# Designing a minibinder against a bacterial response regulator

How can a small helical protein cover a surface where oily and aromatic side chains lie among charges and exposed backbone groups? Burying the former releases water favorably, while burying the latter is costly unless they find new partners. This site on a bacterial response regulator poses that problem.

Target sequence: MAYLLIVDDDEDFASAAAMTLRASGHEVDVLLETTDALRRMKARTPDLAILDVMFPESSSAGFDLAREIRGAGGPVAKVPILMLTAVNQKFPFGFAASDIDDHWMPVQDFLEKPVDIAVLCRRVEDLLAKAA

Starting binder sequence: SKEILKEIESVLELFMNSKNLEEKLEEYKELHRRIYERAIEEIKDEKDREKITEMYEIVVEIGNPFFLFLFIAYLHSFFKRNQ

In silico complex, binder last:
Amino acid sequence: MAYLLIVDDDEDFASAAAMTLRASGHEVDVLLETTDALRRMKARTPDLAILDVMFPESSSAGFDLAREIRGAGGPVAKVPILMLTAVNQKFPFGFAASDIDDHWMPVQDFLEKPVDIAVLCRRVEDLLAKAA
Amino acid sequence: SKEILKEIESVLELFMNSKNLEEKLEEYKELHRRIYERAIEEIKDEKDREKITEMYEIVVEIGNPFFLFLFIAYLHSFFKRNQ
Repeated sequence: MAYLLIVDDDEDFASAAAMTLRASGHEVDVLLETTDALRRMKARTPDLAILDVMFPESSSAGFDLAREIRGAGGPVAKVPILMLTAVNQKFPFGFAASDIDDHWMPVQDFLEKPVDIAVLCRRVEDLLAKAA
Repeated sequence: SKEILKEIESVLELFMNSKNLEEKLEEYKELHRRIYERAIEEIKDEKDREKITEMYEIVVEIGNPFFLFLFIAYLHSFFKRNQ
């Protein structure tokens, strides 16, 4: 059982993902925008954060948040992040996030939308196990 | 080779130190183009050049700071492996 935070402006997706993760035994909070996310994480640090890249206020707001989290200090700076991206065609990025130097990469993994909820849940479990 | 790594790292530092990447998008696109052009000149394997060119073209078309960052970070790892 873990505490998870989803930050995604797609309410239907976020609700479906939260429902499935809660059914797996996790506690899940959902935020539909990035503006209070860091404050919420400082008040109660999640075991993993799931962040969308794009928001109405900025096409990179989720990535900006991920970098803010890494710069926050304390336990918040070490929260594993799974990034969700809305790419319409397969990105020919032929190596995993782990091939990039951790110094430059603020996130642990990323998934292309539309995201199969079963795939999302599996990646969340993998990241939680790795962080343990 | 070391010279291109220094230039790549300079751009990565700009990404790391910027609070709003979208505000600097045009600056990042120009730096991205310069690094791509220099990288292609240094890469001898044709398959590597084709892959990197394909990635560059997709990243430029999308024009999102996250993908611009991913491309430059990928190039850093590529050139660091060849040291």

All structures and binding effects here are computed rather than measured, and may be mistaken. Each variant is made from, and compared with, the best design so far, called the parent sequence. Changes are always in the binder.

## M16L and N64V

What follows when M16L in helix 1 is paired with N64V in the loop before helix 4?

Prediction: The modelled interaction gets stronger, and both changes are kept. Leu16 retains methionine's contact with target Trp104 and also reaches target Arg67 and Pro106. Val64 trades asparagine's hydrogen bond to the target's Ser59 backbone for contact with target Met54. Added nonpolar packing probably helps, though neither change can be credited alone.

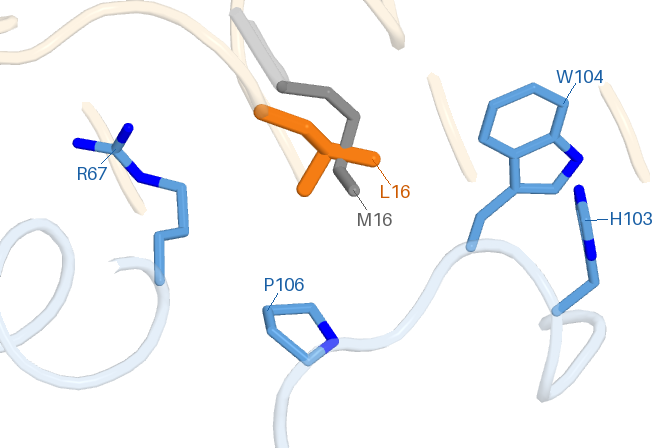
M16L beside target Arg67, Trp104 and Pro106, with the old side chain gray, the new one orange and target residues blue. Here and below, any dashes link polar atoms that lie close in one sampled model; a bond that most other predictions lack is treated as absent in the text.

## S18T and L70Q

How does the binder fare with S18T in a loop and L70Q in helix 4?

Prediction: It scores below the parent sequence, which stays. No reliable bound arrangement emerges, so the new contacts are unknown. Previously, the Ser18 backbone bonded to target Arg67, and Leu70 lay against target Phe95, Met105 and Phe110. A polar amide plausibly suits that oily patch poorly, but S18T may contribute.

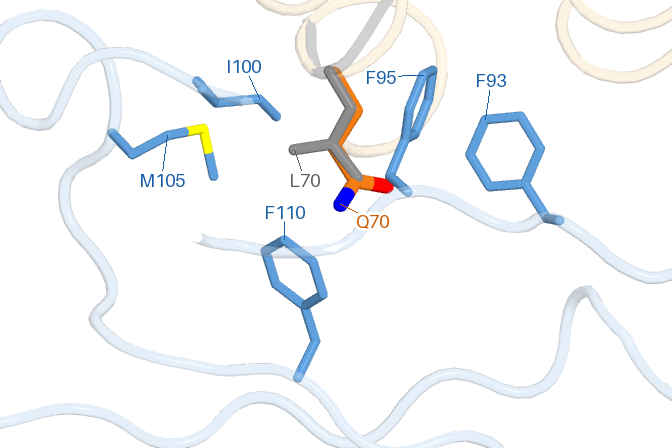
L70Q with target Phe95, Met105 and Phe110.

## I58E

Does I58E, which adds a charge to helix 3, matter?

Prediction: The modelled interaction is about unchanged, and the parent sequence stays. Ile58 rests against target Phe91 and Phe93, whereas glutamate only grazes target Lys90 and Pro92. Losing this packing costs little, suggesting a tolerant position.

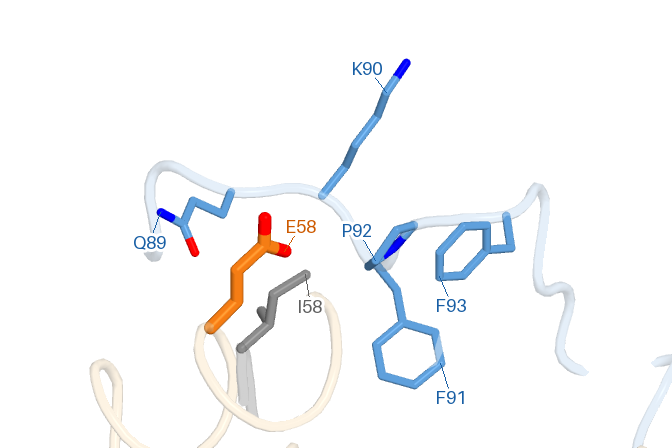
I58E near target Lys90, Phe91, Pro92 and Phe93.

## F67L and H76V

What comes of replacing two helix 4 rings through F67L and H76V?

Prediction: The modelled interaction gets weaker, so neither is kept. Phe67 touches target Thr85, Val87 and Phe93, of which leucine reaches only Val87. Val76 still meets target Trp104 but cannot form histidine's hydrogen bond to it. Either loss could matter.

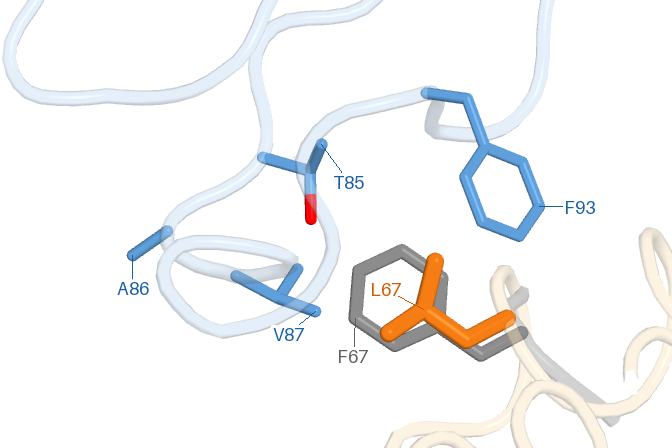
F67L with target Thr85, Val87 and Phe93.

## F69Y

What does adding a hydroxyl to helix 4 through F69Y do?

Prediction: This variant scores above the parent sequence and replaces it. Tyr69 preserves the ring's contacts with target Phe63 and Pro106, and now both touches target Trp104 and hydrogen-bonds to its backbone. Binder His76 loses its own bond to that tryptophan. The exchange appears favorable in this setting.

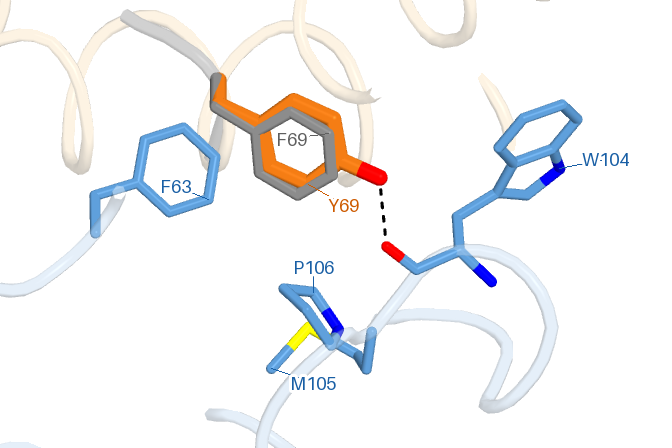
F69Y among target Phe63, Trp104 and Pro106.

## F66S, F67H, L70R and F71Q

How does helix 4 respond to F66S, F67H, L70R and F71Q together?

Prediction: The modelled interaction weakens, and the set is dropped. Ser66 loses phenylalanine's contacts with target Met83 and Thr85. His67 exchanges target Val87 for a bond to the Ala86 backbone, and Arg70 forms a salt bridge with target Glu112 but leaves target Ile100 and Met105. Position 71 remains marginal. The new polar links apparently fail to repay the lost packing.

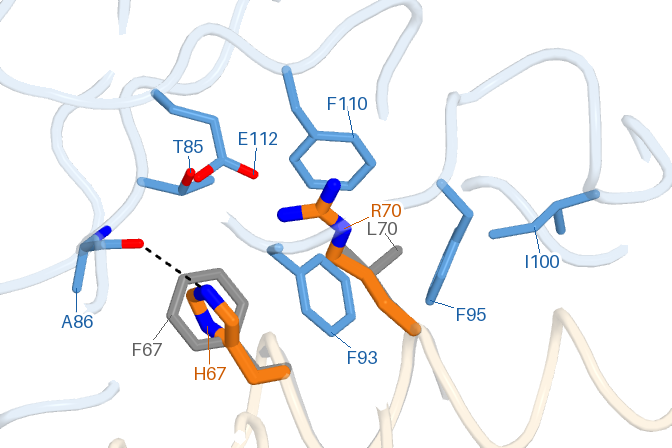
L70R and F67H with target Ala86, Phe93, Phe110 and Glu112.

## F15M, S18A, I58Q and F67Y

Where does a variant combining F15M, S18A, I58Q and F67Y land?

Prediction: It scores above the parent sequence, and all four changes carry forward. Positions 15 and 18 still bond to target Arg67 through their backbones. Gln58 keeps target Phe91 but releases Pro92. Tyr67 swaps target Val87 for Phe91 and hydrogen-bonds to the target's Ala86 backbone. Adding a bond while keeping a large ring is a plausible explanation, although F67Y is not tested alone.

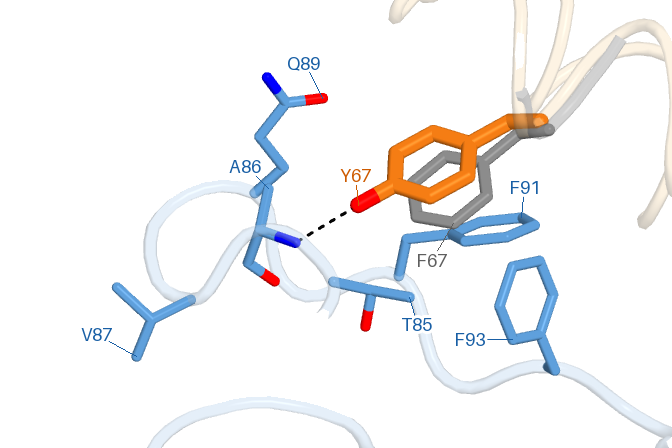
F67Y beside target Thr85, Ala86, Phe91 and Phe93.

## E3F and E54R

What is the effect of E3F in helix 1 with E54R in helix 3?

Prediction: The modelled interaction gets stronger, making this the parent sequence. Neither position touches the target consistently, before or after, so the contacts do not explain the gain.

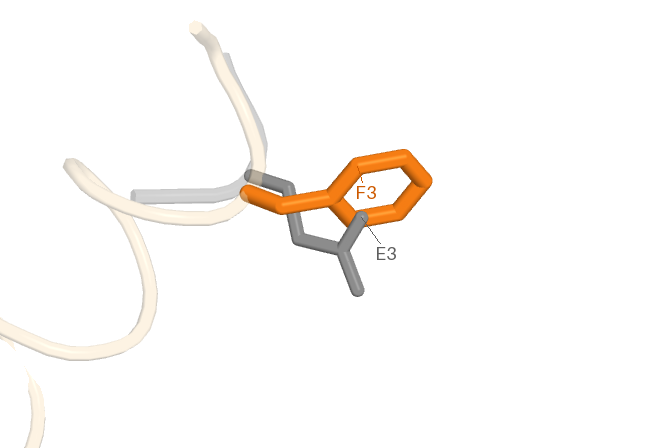
E3F, with no target residue close enough to be drawn.

## V64E and A73I

What happens with V64E in the loop and A73I in helix 4?

Prediction: The variant scores far below the parent sequence and is discarded. Glu64 still lies against target Met54, placing a charge beside a nonpolar group. Ile73 keeps alanine's contact with target Ile100 and adds Trp104, while binder Met55 loses target Gly94 and Phe95. A poorly solvated charge, crowding or both may be responsible.

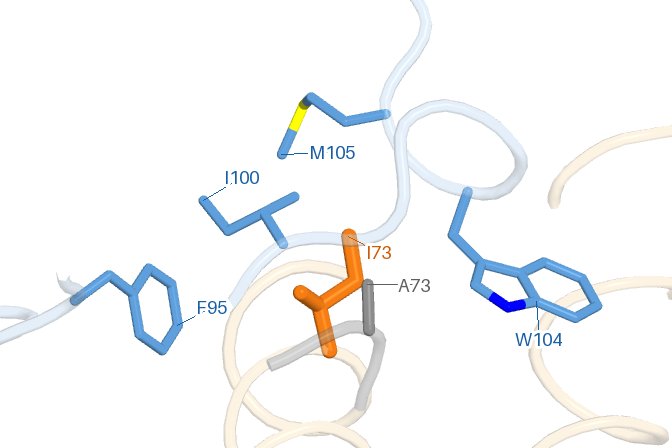
A73I next to target Ile100 and Trp104.

## E9I, L12A, F66D and L70I

How do E9I and L12A in helix 1 combine with F66D and L70I in helix 4?

Prediction: The modelled interaction gets far weaker, and nothing is kept. The binder can no longer be placed with confidence. In the parent sequence, Glu9 and Leu12 meet target Trp104, Leu70 covers the patch around target Phe95, and Phe66 nestles among target Val53, Phe63, Met83, Thr85 and Phe110. Aspartate in that oily pocket is a likely culprit, though not an isolated one.

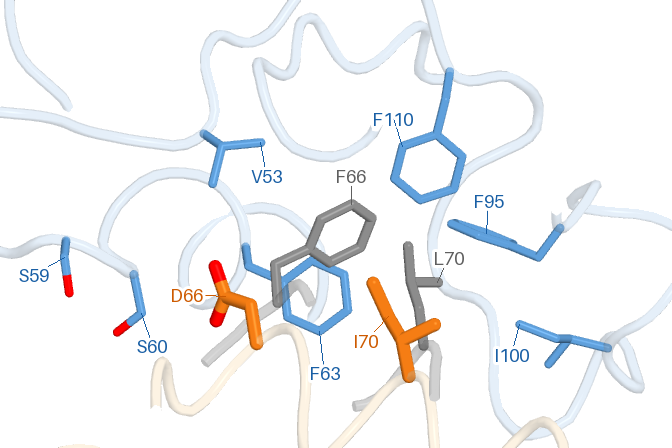
F66D and L70I with target Val53, Phe63, Phe95 and Phe110.

## E9D, L16Y, N20T and Y69T

What results from E9D, L16Y, N20T and Y69T?

Prediction: This set scores far below the parent sequence, which stands. Asp9 and Tyr16 lose their predecessors' contacts with target Trp104, and Thr69 gives up both tyrosine's packing there and its bond to that backbone. Thr20 settles against target Asp64. Although binder Ile8 now reaches the tryptophan, disruption around it probably explains much of the drop.

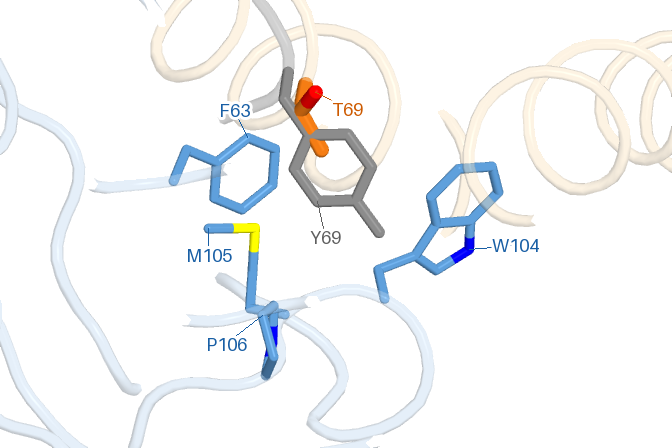
Y69T with target Phe63, Trp104 and Met105.

## P65V and Y69F

How do the helix 4 changes P65V and Y69F affect the design?

Prediction: The modelled interaction gets weaker, and both are dropped. Val65 keeps proline's contact with target Ser60 but not Ser59. Phe69 loses its hold on target Trp104, including the backbone bond, while binder His76 regains a bond to that residue. Proline often suits a helix's first turn, so either change could carry the cost.

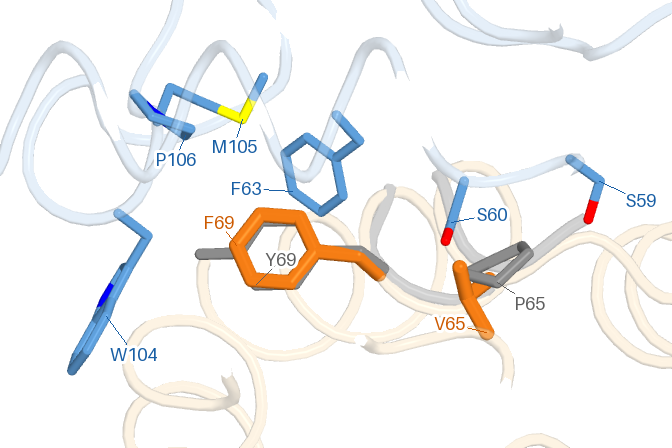
Y69F and P65V near target Ser59, Ser60, Phe63 and Trp104.

## I62V and Y69W

What if I62V shrinks a helix 3 side chain while Y69W enlarges one in helix 4?

Prediction: The pair scores below the parent sequence and is set aside. Val62 loses isoleucine's contacts with target Gln89 and Phe93. Trp69 preserves tyrosine's contacts, backbone bond included, and adds target Pro106, which binder Leu16 loses. The shorter residue 62 may be at fault, or the larger ring may displace its neighbors.

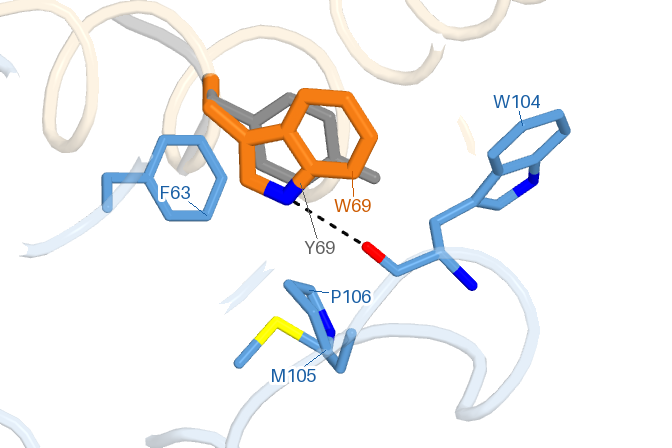
Y69W among target Phe63, Trp104 and Pro106.

## L12A and A73G

What does trimming helices 1 and 4 through L12A and A73G do?

Prediction: A weaker modelled interaction leaves the parent sequence in place. Ala12 still meets target Trp104, but binder Leu16 no longer does, and Gly73 only brushes target Ile100, where alanine fitted. Thinner packing and glycine's tendency to loosen helices are both possible causes.

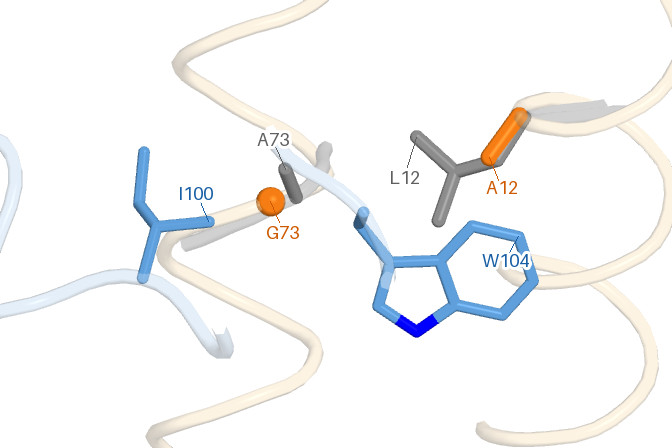
L12A and A73G with target Ile100 and Trp104.

## L21N, E22N, K51Y and Y69F

How do L21N and E22N in helix 2 fare alongside K51Y and Y69F?

Prediction: They score far below the parent sequence and are not kept. Asn21 adds a bond to target Asp64 but loses leucine's contact with target Arg67, and Asn22 loses glutamate's hold on target Ser58. Tyr51 gains a bond to the target's Phe93 backbone, while Phe69 forfeits the one to target Trp104. Disturbing helix 2 plausibly contributes, though the causes are entangled.

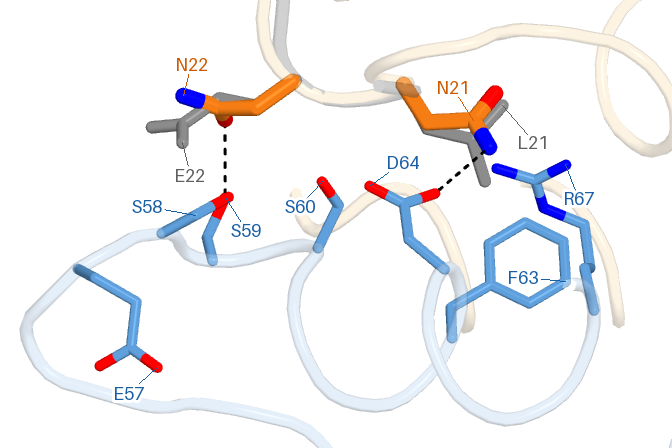
L21N and E22N near target Ser58, Phe63, Asp64 and Arg67.

## E9R and L16R

What follows from placing arginines in helix 1 through E9R and L16R?

Prediction: The modelled interaction weakens, so the parent sequence stays. Both positions still touch target Trp104. Arg16 gains a bond to the target's His103 backbone but loses leucine's packing against target Arg67 and Pro106. That loss, perhaps with repulsion from Arg67, may outweigh the bond.

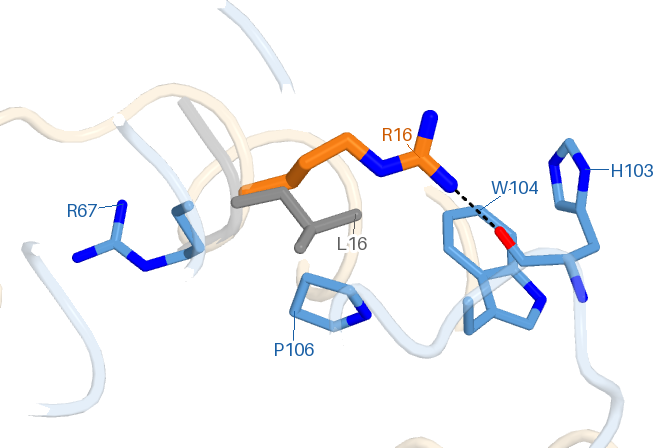
L16R beside target Arg67, His103, Trp104 and Pro106.

## L21W

How does helix 2 respond to L21W alone?

Prediction: The modelled interaction gets far weaker, and leucine stays. Leu21 fits against target Phe63 and Arg67, its backbone bonding to target Asp64. Tryptophan loses all of this and touches target Ser60 instead, while neighboring binder Glu22 rearranges its bonds. The ring seems too bulky for this space.

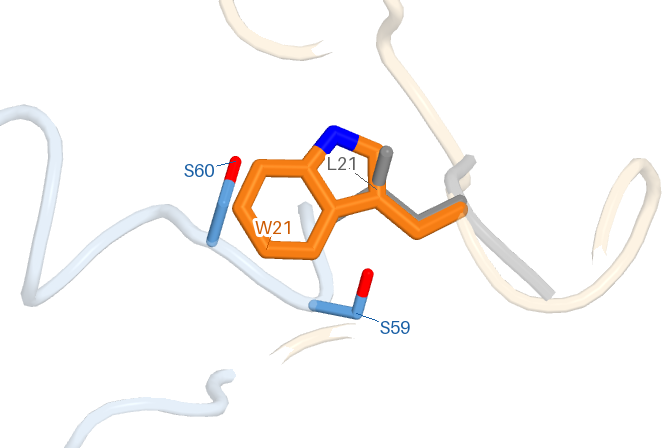
L21W near target Ser59 and Ser60, with the old binder laid onto the new pose.

## K19H and Y69F

What happens when the loop change K19H accompanies Y69F?

Prediction: The variant scores about level with the parent sequence, which is retained. Residue 19 only skims target Asp64 and Arg67 in either form. Phe69 loses the bond to the target's Trp104 backbone but still lies against that residue, and binder His76 regains its bond there. This may compensate, suggesting that the hydroxyl's value depends on context.

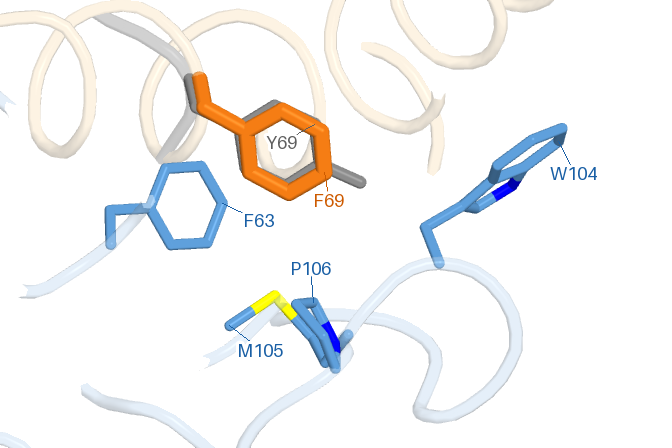
Y69F with target Phe63, Trp104 and Pro106.

## The final design

The best design overall carries E3F, F15M, M16L, S18A, E54R, I58Q, N64V, F67Y and F69Y. It scores far above the start, and its interface is predicted with confidence.

Final binder sequence: SKFILKEIESVLELMLNAKNLEEKLEEYKELHRRIYERAIEEIKDEKDREKITRMYEQVVEIGVPFYLYLFIAYLHSFFKRNQ

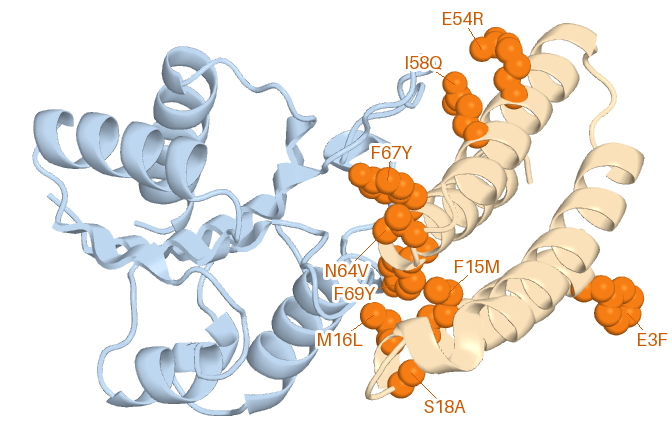
The final complex, with the target pale blue, the binder pale orange and side chains that differ from the start as orange spheres.

## What this target wants from a binder

The predictions favor a largely nonpolar face on binder helix 4: Phe66 in the pocket around target Phe63 and Met83, Leu70 against target Phe95 and Phe110, and a small Ala73 beside target Ile100. Aromatic rings suit binder positions 67 and 69, where tyrosines can also bond to the target backbone, although phenylalanine at 69 can score comparably.

Around this core, the favored binder surrounds target Trp104 with Glu9, Leu12, Glu13 and Leu16, and sets Val64 against target Met54. On helix 2, a medium-sized nonpolar Leu21 fits target Phe63 and Arg67, while Glu22 bonds to the target's serines 58 to 60. Binder position 58 tolerates polar side chains.

The clearest thing to avoid is a bulky ring at binder position 21. With less certainty, because the changes come in groups, the predictions also disfavor polar or charged residues at 66 and 70, charges at 16 and 64, and removing the rings at 67 or 69. New hydrogen bonds appear most useful when the surrounding packing is preserved.